Interviewer: The target is a DUF1398 domain-containing protein from Streptococcus, possibly a single domain of it: MLNIIDIQKAHETFTGPDFPKLIQAFKEMGMVANTVSLEKGLVTYTDLVGDFVQQTGYQVHTLIALQADKEQAQADLKAHQSGQTTFPTFCEDMAKSGIAYWTIDLEAMTCTYYGQNDKAVMIENIQESNVIIKEKMICH

The starting binder is a nanobody, numbered sequentially along its chain: EVQLVESGGGLVQAGESLRLSCAASGSTFPLLILGWYRQPPGKQREGVAAIRNRGKATYAESVKGRFAISKANAKNTVYLQMNSLRPEDTAVYYCKVAGGQSLYWGQGTQVTVSS

Folding the sequences together gives this model.
């Protein structure tokens, strides 16, 4: 069963270049996915049997657009990955483009971004050395 | 809104088999995990088996080797094949489906195993 204190300790222990160790630690805890919801302002961690623990995530001030704009969301993701925006600004940009939440699947190593209609808007493959993806797995 | 319809429960003798099914309908939200729980008479609900989006399965120790979970992705349906049933397997069996932030339970189906 997942424990939020152990998840927080793993984030503190495996910083920067240790991202592959963070992923391995999460998998060894029995974590299979996490979801960052802009709609609910929550981060959810899901285990092997479908139970989950939650913590407070970033609280967007922007109303999430009803229709997702895939091109704008992709551009904002690119801008964030190149260091042009902070994580709070990225979250606000995603909400403006109609992204309601995203889920990182630790077995598939993918991040899928969903609109308010629960349809996938865009999908990215996760490389274990990608520091930006680590940021998306937790909130400060 | 997601609706879960369980079927396949009933009364059987020890050593026999049953196959439970659970179909999810209504919503097309992304499912991460589908599973089965059971509540024996006078006891707390306990996990039996779960299957993940990529088809990897997890089992309670008490059912390993006797029970098999599977899914039909095109039908949003999860199955539990229960072989070599024992009286201690008597319980109400519940389907559970989980998305990234949503969780739904079925109403349950009774399985009774007589000696």
């Amino acid at each position: 069963m997942l424990n939020i204190i152990d998840i927080q300790k793993a984030h503190e222990t495996f910083t920067g270049p240790d991202f592959p160790k963070l992923i391995q630690a999460f998998k060894e805890m029995g974590m299979v996915a996490n979801t960052v919801s802009l709609e609910k302002g929550l981060v959810t961690y899901t285990d092997l049997v479908g139970d989950f623990v939650q913590q407070t995530g970033y609280q967007v001030h922007t109303l999430i657009a009803l229709q997702a704009d895939k091109e704008q969301a992709q551009a904002d993701l690119k801008a964030h990955q190149s260091g042009q925006t902070t994580f709070p600004t990225f979250c606000e940009d995603m909400a403006k483009s109609g992204i309601a939440y995203w889920t990182i699947d630790l077995e598939a190593m993918t991040c899928t971004y969903y609109g308010q209609n629960d349809k996938a808007v865009m999908i990215e493959n996760i490389q274990e050395s990608n520091v930006i993806i680590k940021e998306k797995m937790i909130c400060h | 809104e997601v609706q879960l319809v369980e079927s396949g429960g009933g009364l059987v003798q020890a050593g026999e088999s049953l196959r439970l099914s659970c179909a999810a309908s209504g919503s097309t939200f992304p499912l991460l995990i589908l599973g089965w729980y059971r509540q024996p008479p006078g006891k707390q609900r306990e996990g039996v088996a779960a299957i993940r989006n990529r088809g990897k399965a997890t089992y309670a120790e008490s059912v390993k080797g006797r029970f098999a979970i599977s899914k039909a992705n095109a039908k949003n349906t999860v199955y539990l094949q229960m072989n070599s049933l024992r009286p201690e397997d008597t319980a109400v069996y519940y389907c559970k489906v989980a998305g990234g932030q949503s969780l739904y339970w079925g109403q349950g189906t009774q399985v009774t195993v007589s000696s």

Where does it sit?

Designer: On a set of target strands that include Thr35, Gly50, Asp51, Phe52, Tyr101, Thr103 and Tyr114, and on loops bearing Lys40, Leu48, Val49, Glu107 and Asp118. Every structure here, and every gain, loss or tie, is computed rather than measured.

Interviewer: The binder's Leu32, in CDR1, rests against the target's Thr103. How would Leu32Arg change engagement?

Designer: It weakens predicted engagement, so the starting design remains the parent. The mutant has no reliable placement on the target. A long, charged side chain may be hard to accommodate where leucine makes a nonpolar contact.

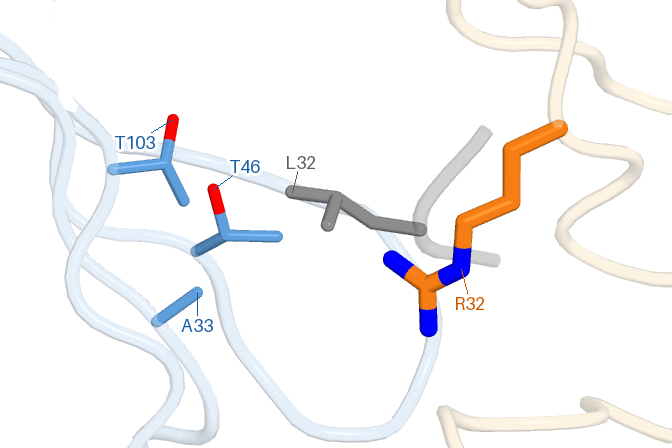
Leu32Arg laid onto the parent's pose near target Ala33, Thr46 and Thr103, with the old side chain gray, the new one orange and target residues blue. In every panel, a dashed line is a polar contact in that particular model; the description keeps to bonds found in a majority of the models.

Interviewer: In CDR3, Gly100 only grazes the target's Thr35, Thr44 and Thr46. Verdict on Gly100Pro?

Designer: Highly beneficial in the prediction, and this mutant becomes the parent. Proline lies against target Thr35 and Tyr101, and its backbone hydrogen-bonds to Thr35. In CDR1, Thr28 gains a hydrogen bond to target Asp118, while Leu32 loses its contact with target Thr103. Replacing the most flexible residue with the most constrained probably steadies the loop as well as filling space.

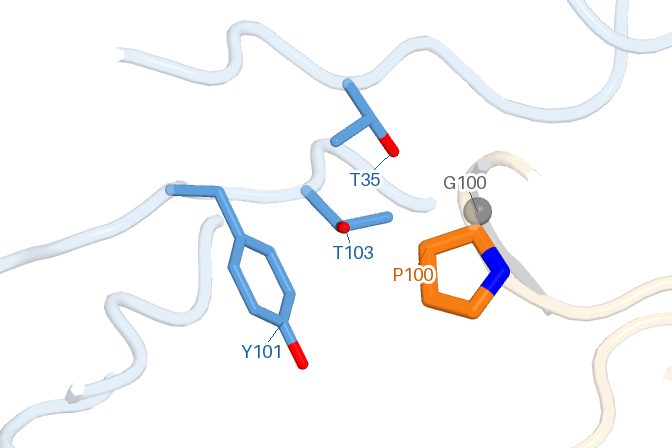
Gly100Pro with target Thr35, Tyr101 and Thr103.

Interviewer: CDR1 has its own proline, Pro30, against the target's Tyr114. With Pro30Asn, would the binder hold on more firmly?

Designer: No, about as firmly as before, by the prediction, so the parent stays. Asparagine keeps the Tyr114 contact and hydrogen-bonds to target Tyr101. The binder's Phe29 reaches target Lys119, but Thr28 loses its bond to Asp118. The gains and losses may simply cancel.

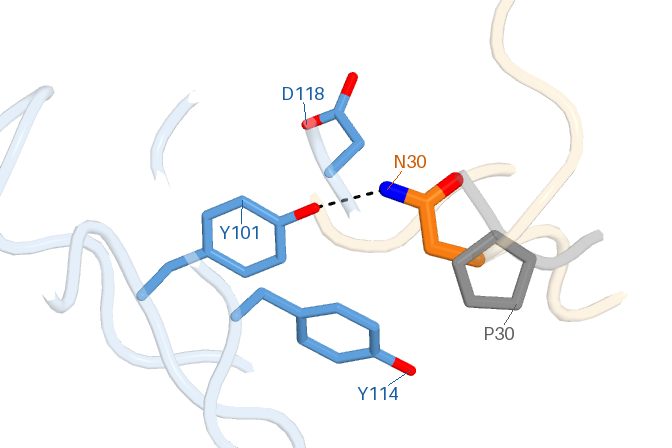
Pro30Asn with target Tyr101, Tyr114 and Asp118.

Interviewer: Suppose I introduce Pro100Thr, replacing the proline that meets target Thr35 and Tyr101. What happens to binding?

Designer: Predicted binding decreases, and proline stays. Threonine keeps both contacts and the backbone hydrogen bond, and even reaches target Thr103. The contacts don't explain the drop, which suggests that the ring's restraint on the backbone matters.

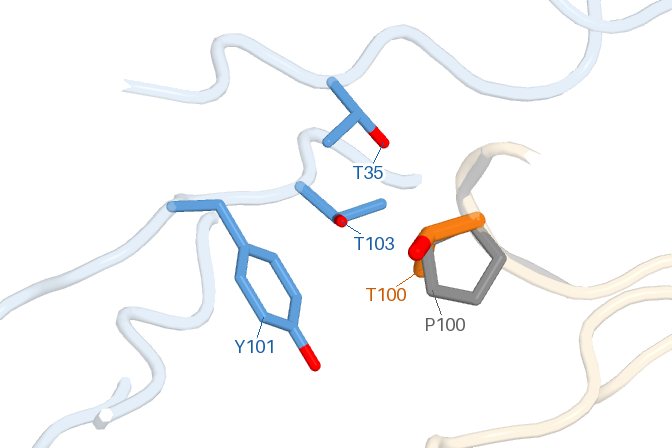
Pro100Thr with target Thr35, Tyr101 and Thr103.

Interviewer: In CDR1, Phe29 leans on the target's Asp118, and Leu32 now just brushes the target's Ala33. How would Phe29Val + Leu32Tyr change engagement?

Designer: The pair weakens modelled engagement, and neither mutation is kept. Valine still touches Asp118, and tyrosine reaches target Thr103 and Asp105. Valine may cover too little surface, or tyrosine may be too bulky, but I can't separate their effects.

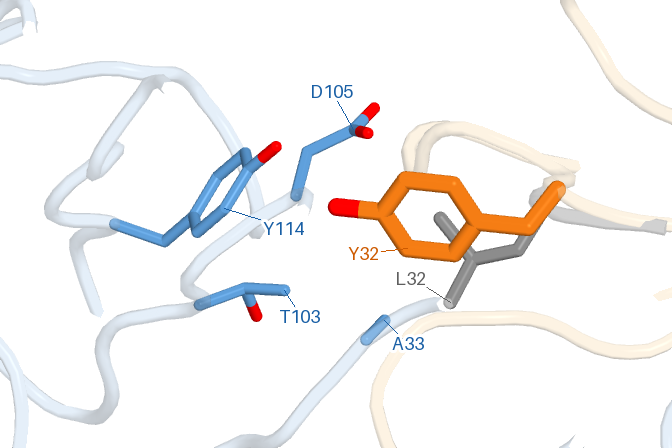
Leu32Tyr with target Ala33, Thr103, Asp105 and Tyr114.

Interviewer: Staying with that phenylalanine against target Asp118, what's the verdict on Phe29Tyr?

Designer: Predicted neutral, so the parent is unchanged. Tyrosine makes the same contact, while the binder's Thr28 shifts its hydrogen bond from Asp118 to the backbone of target Asn117. The shared ring seems to do the work, with no evident benefit from the hydroxyl.

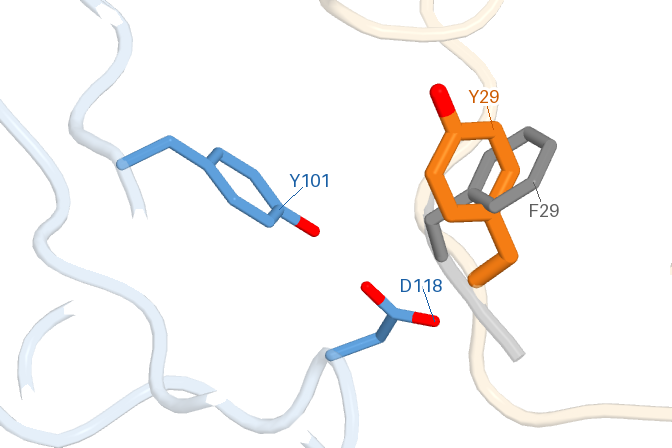
Phe29Tyr with target Tyr101 and Asp118.

Interviewer: Back in CDR3, where proline sits against target Thr35 and Tyr101, would Pro100Ala give a firmer hold?

Designer: No, a less firm one is predicted, and it is dropped. Alanine still touches Thr35 but loses the backbone hydrogen bond and the Tyr101 contact. Like threonine, it lacks the ring that probably holds the loop in shape.

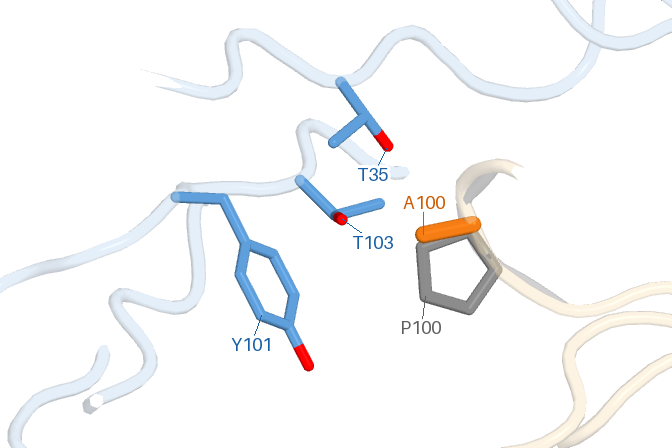
Pro100Ala with target Thr35, Tyr101 and Thr103.

Interviewer: Say I introduce Phe29Asn, at the CDR1 contact with target Asp118. What happens to binding?

Designer: Computed binding decreases, so phenylalanine remains. Asparagine only skims target Tyr101 and Asp118, and neighboring Thr28 loses its hydrogen bond to Asp118. Since tyrosine is tolerated, I infer that this position benefits from a broad aromatic surface, which a small amide can't supply.

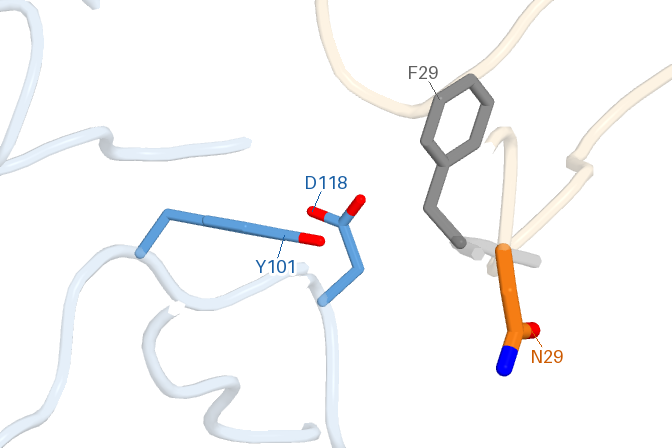
Phe29Asn with target Tyr101 and Asp118.

Interviewer: Ser102, in CDR3, makes only glancing contact with the target's Lys40 and Phe52. How would Ser102Tyr change engagement?

Designer: It leaves predicted engagement about the same and isn't carried forward. Tyrosine does settle against Lys40. Lysine is flexible and often exposed to solvent, so covering it here may be worth little.

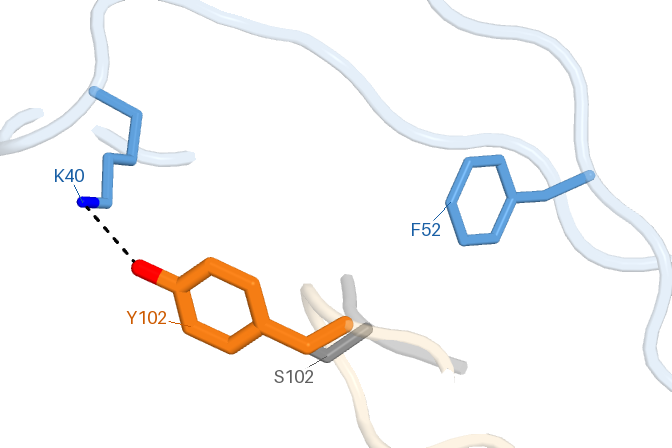
Ser102Tyr with target Lys40 and Phe52.

Interviewer: The binder's Thr28 both touches and hydrogen-bonds to the target's Asp118. Verdict on Thr28Ser?

Designer: Neutral in the prediction, and threonine stays. Serine preserves both interactions. Either residue can offer a hydroxyl to the aspartate, so threonine's methyl group appears dispensable.

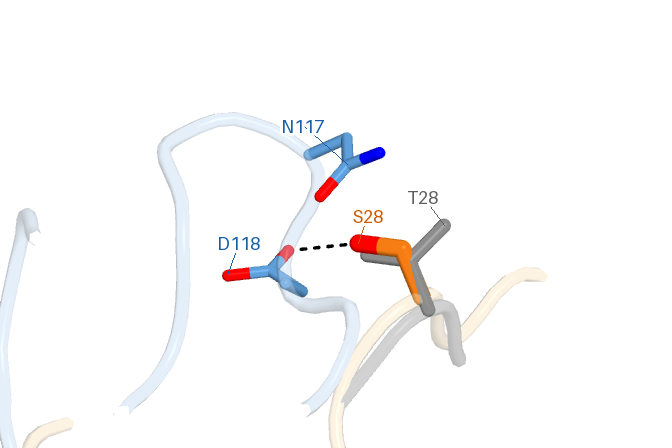
Thr28Ser with target Asn117 and Asp118.

Interviewer: Now take Thr28Ser + Pro100Met, changing both the partner of target Asp118 and the proline against target Thr35 and Tyr101. Would the binder hold on more firmly?

Designer: No, far less firmly by the prediction, and the parent stands. No dependable bound arrangement emerges. Because Thr28Ser alone is neutral, methionine is the likely cause. It removes the backbone restraint and adds a long side chain that may not fit.

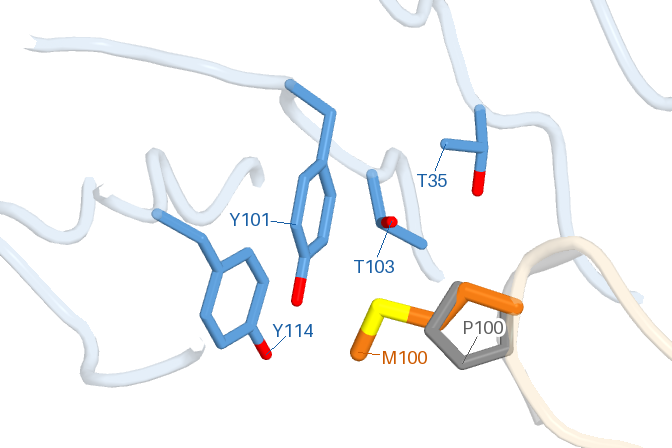
Pro100Met with target Thr35, Tyr101, Thr103 and Tyr114.

Interviewer: Leu103, in the binder's CDR3, lies against the target's Phe52. If I introduce Leu103Pro, what happens to binding?

Designer: It is predicted to decrease, so leucine is retained. Proline still touches Phe52, so the contacts alone give no explanation. It may cover the aromatic ring less well, or impose a backbone shape that doesn't suit this part of the loop.

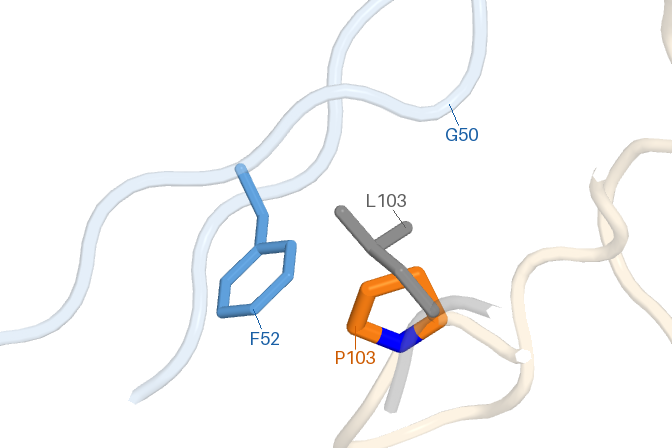
Leu103Pro with target Gly50 and Phe52.

Interviewer: In the parent, CDR2's Arg54 has no consistent target contact, and CDR3's Gln101 touches the target's Lys40 and Thr44. How would Arg54Gly + Gln101Trp change engagement?

Designer: It strengthens predicted engagement, and both mutations enter the parent. Tryptophan lies against target Lys40 and Tyr101, and its backbone hydrogen-bonds to target Gln54. The binder's Pro30 now meets that tyrosine too, while Pro100 gives up both its contact with it and the bond to Thr35. Gly54 makes no lasting contact. The broad indole ring is a plausible source of the gain, but neither mutation appears alone, so the credit belongs to the pair.

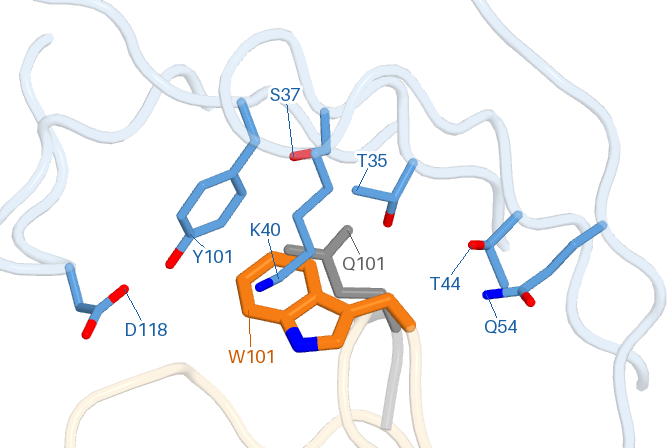
Gln101Trp with target Thr35, Ser37, Lys40, Thr44, Gln54, Tyr101 and Asp118.

Interviewer: That leaves the binder's Pro100 resting on target Thr35. Verdict on Pro100Asp?

Designer: Strongly detrimental in the prediction, with no trustworthy placement of the binder, so proline stays. Aspartate frees the backbone and probably puts a charge where it is poorly solvated. Proline thus seems to matter even without the Thr35 hydrogen bond.

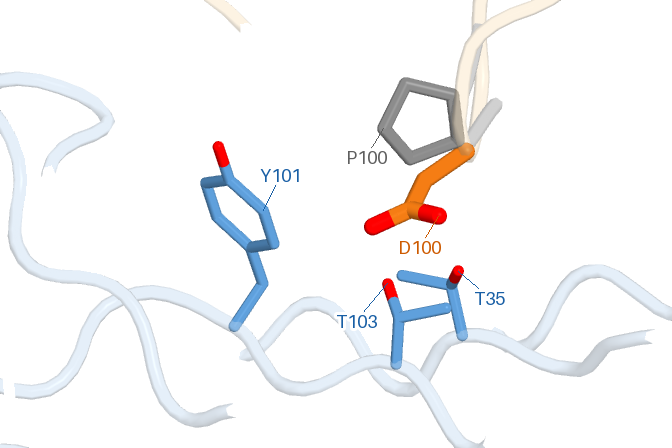
Pro100Asp laid onto the parent's pose near target Thr35, Tyr101 and Thr103.

Interviewer: Ile33, in CDR1, sits against the target's Val49 and Gly50. With Ile33Val, would the binder hold on more firmly?

Designer: Yes, more firmly according to the prediction, and this becomes the parent. Valine touches the same residues, so the contacts don't account for the gain. It keeps isoleucine's branched, nonpolar character with one carbon fewer, which may fit more comfortably so close to the target's backbone.

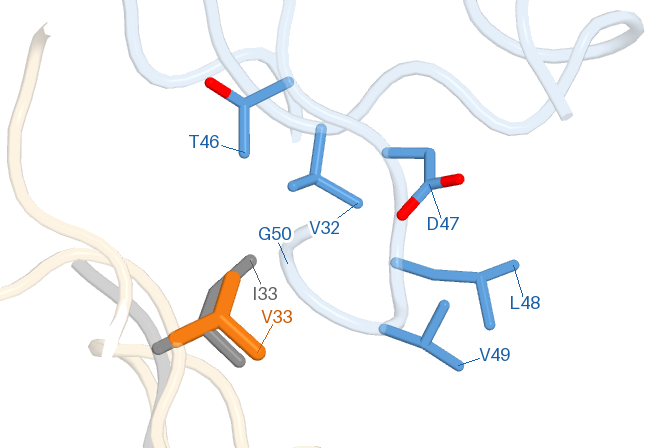
Ile33Val with target Val32, Thr46, Asp47, Leu48, Val49 and Gly50.

Interviewer: CDR2's Ala50 touches the target's Val49, and CDR3's Ala98 touches the target's Gly50. Suppose I introduce Ala50Pro + Ala98Ser. What happens to binding?

Designer: Predicted binding falls sharply, and both alanines stay. Yet both contacts survive, serine hydrogen-bonds to the backbone of target Gly50, and the backbone of the binder's Pro100 bonds to target Thr44. Proline might distort the nanobody strand carrying position 50, or serine's hydroxyl might be costly to bury. Neither can be singled out.

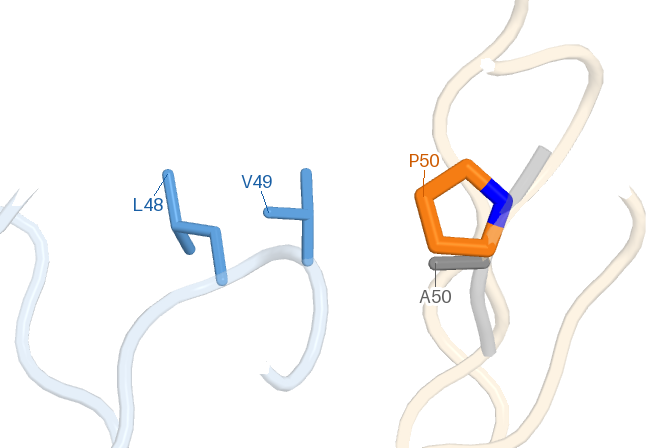
Ala50Pro with target Leu48 and Val49.

Interviewer: Which design comes out best overall?

Designer: The one carrying Ile33Val + Arg54Gly + Gly100Pro + Gln101Trp. It is predicted to bind far better than the start, with a confidently modelled interface.

Its sequence is: EVQLVESGGGLVQAGESLRLSCAASGSTFPLLVLGWYRQPPGKQREGVAAIRNGGKATYAESVKGRFAISKANAKNTVYLQMNSLRPEDTAVYYCKVAGPWSLYWGQGTQVTVSS

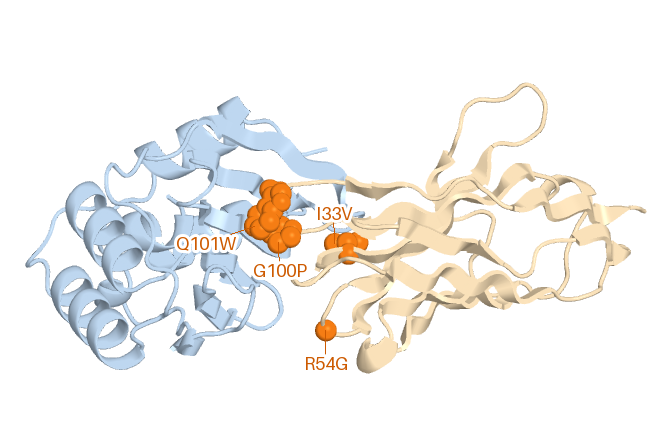
The whole final complex, with the target pale blue, the binder pale orange and side chains that differ from the start as orange spheres.

Interviewer: So what does this target want from a binder?

Designer: In CDR3, the predictions favor proline at 100 against target Thr35, and leucine at 103 against target Phe52. They also favor tryptophan at 101 against target Lys40 and Tyr101, though only in company with glycine at 54.

Around target Val49 and Gly50, they favor compact nonpolar binder residues: valine at 33, with alanines kept at 50 and 98. Salt bridges flank that patch, from the binder's Arg52 to target Glu107 and from its Lys96 to target Asp51, although no mutant probes them.

In CDR1, an aromatic residue at 29 and threonine or serine at 28 suit target Asp118. Position 30 accepts proline or asparagine beside target Tyr114, and leucine at 32 meets target Thr103.

The predictions argue against replacing Pro100, especially with a long or charged residue. They also disfavor arginine at 32, asparagine at 29, proline at 103, and the pairs Phe29Val + Leu32Tyr and Ala50Pro + Ala98Ser. Throughout, fit and loop shape appear to count for more than added contacts or hydrogen bonds.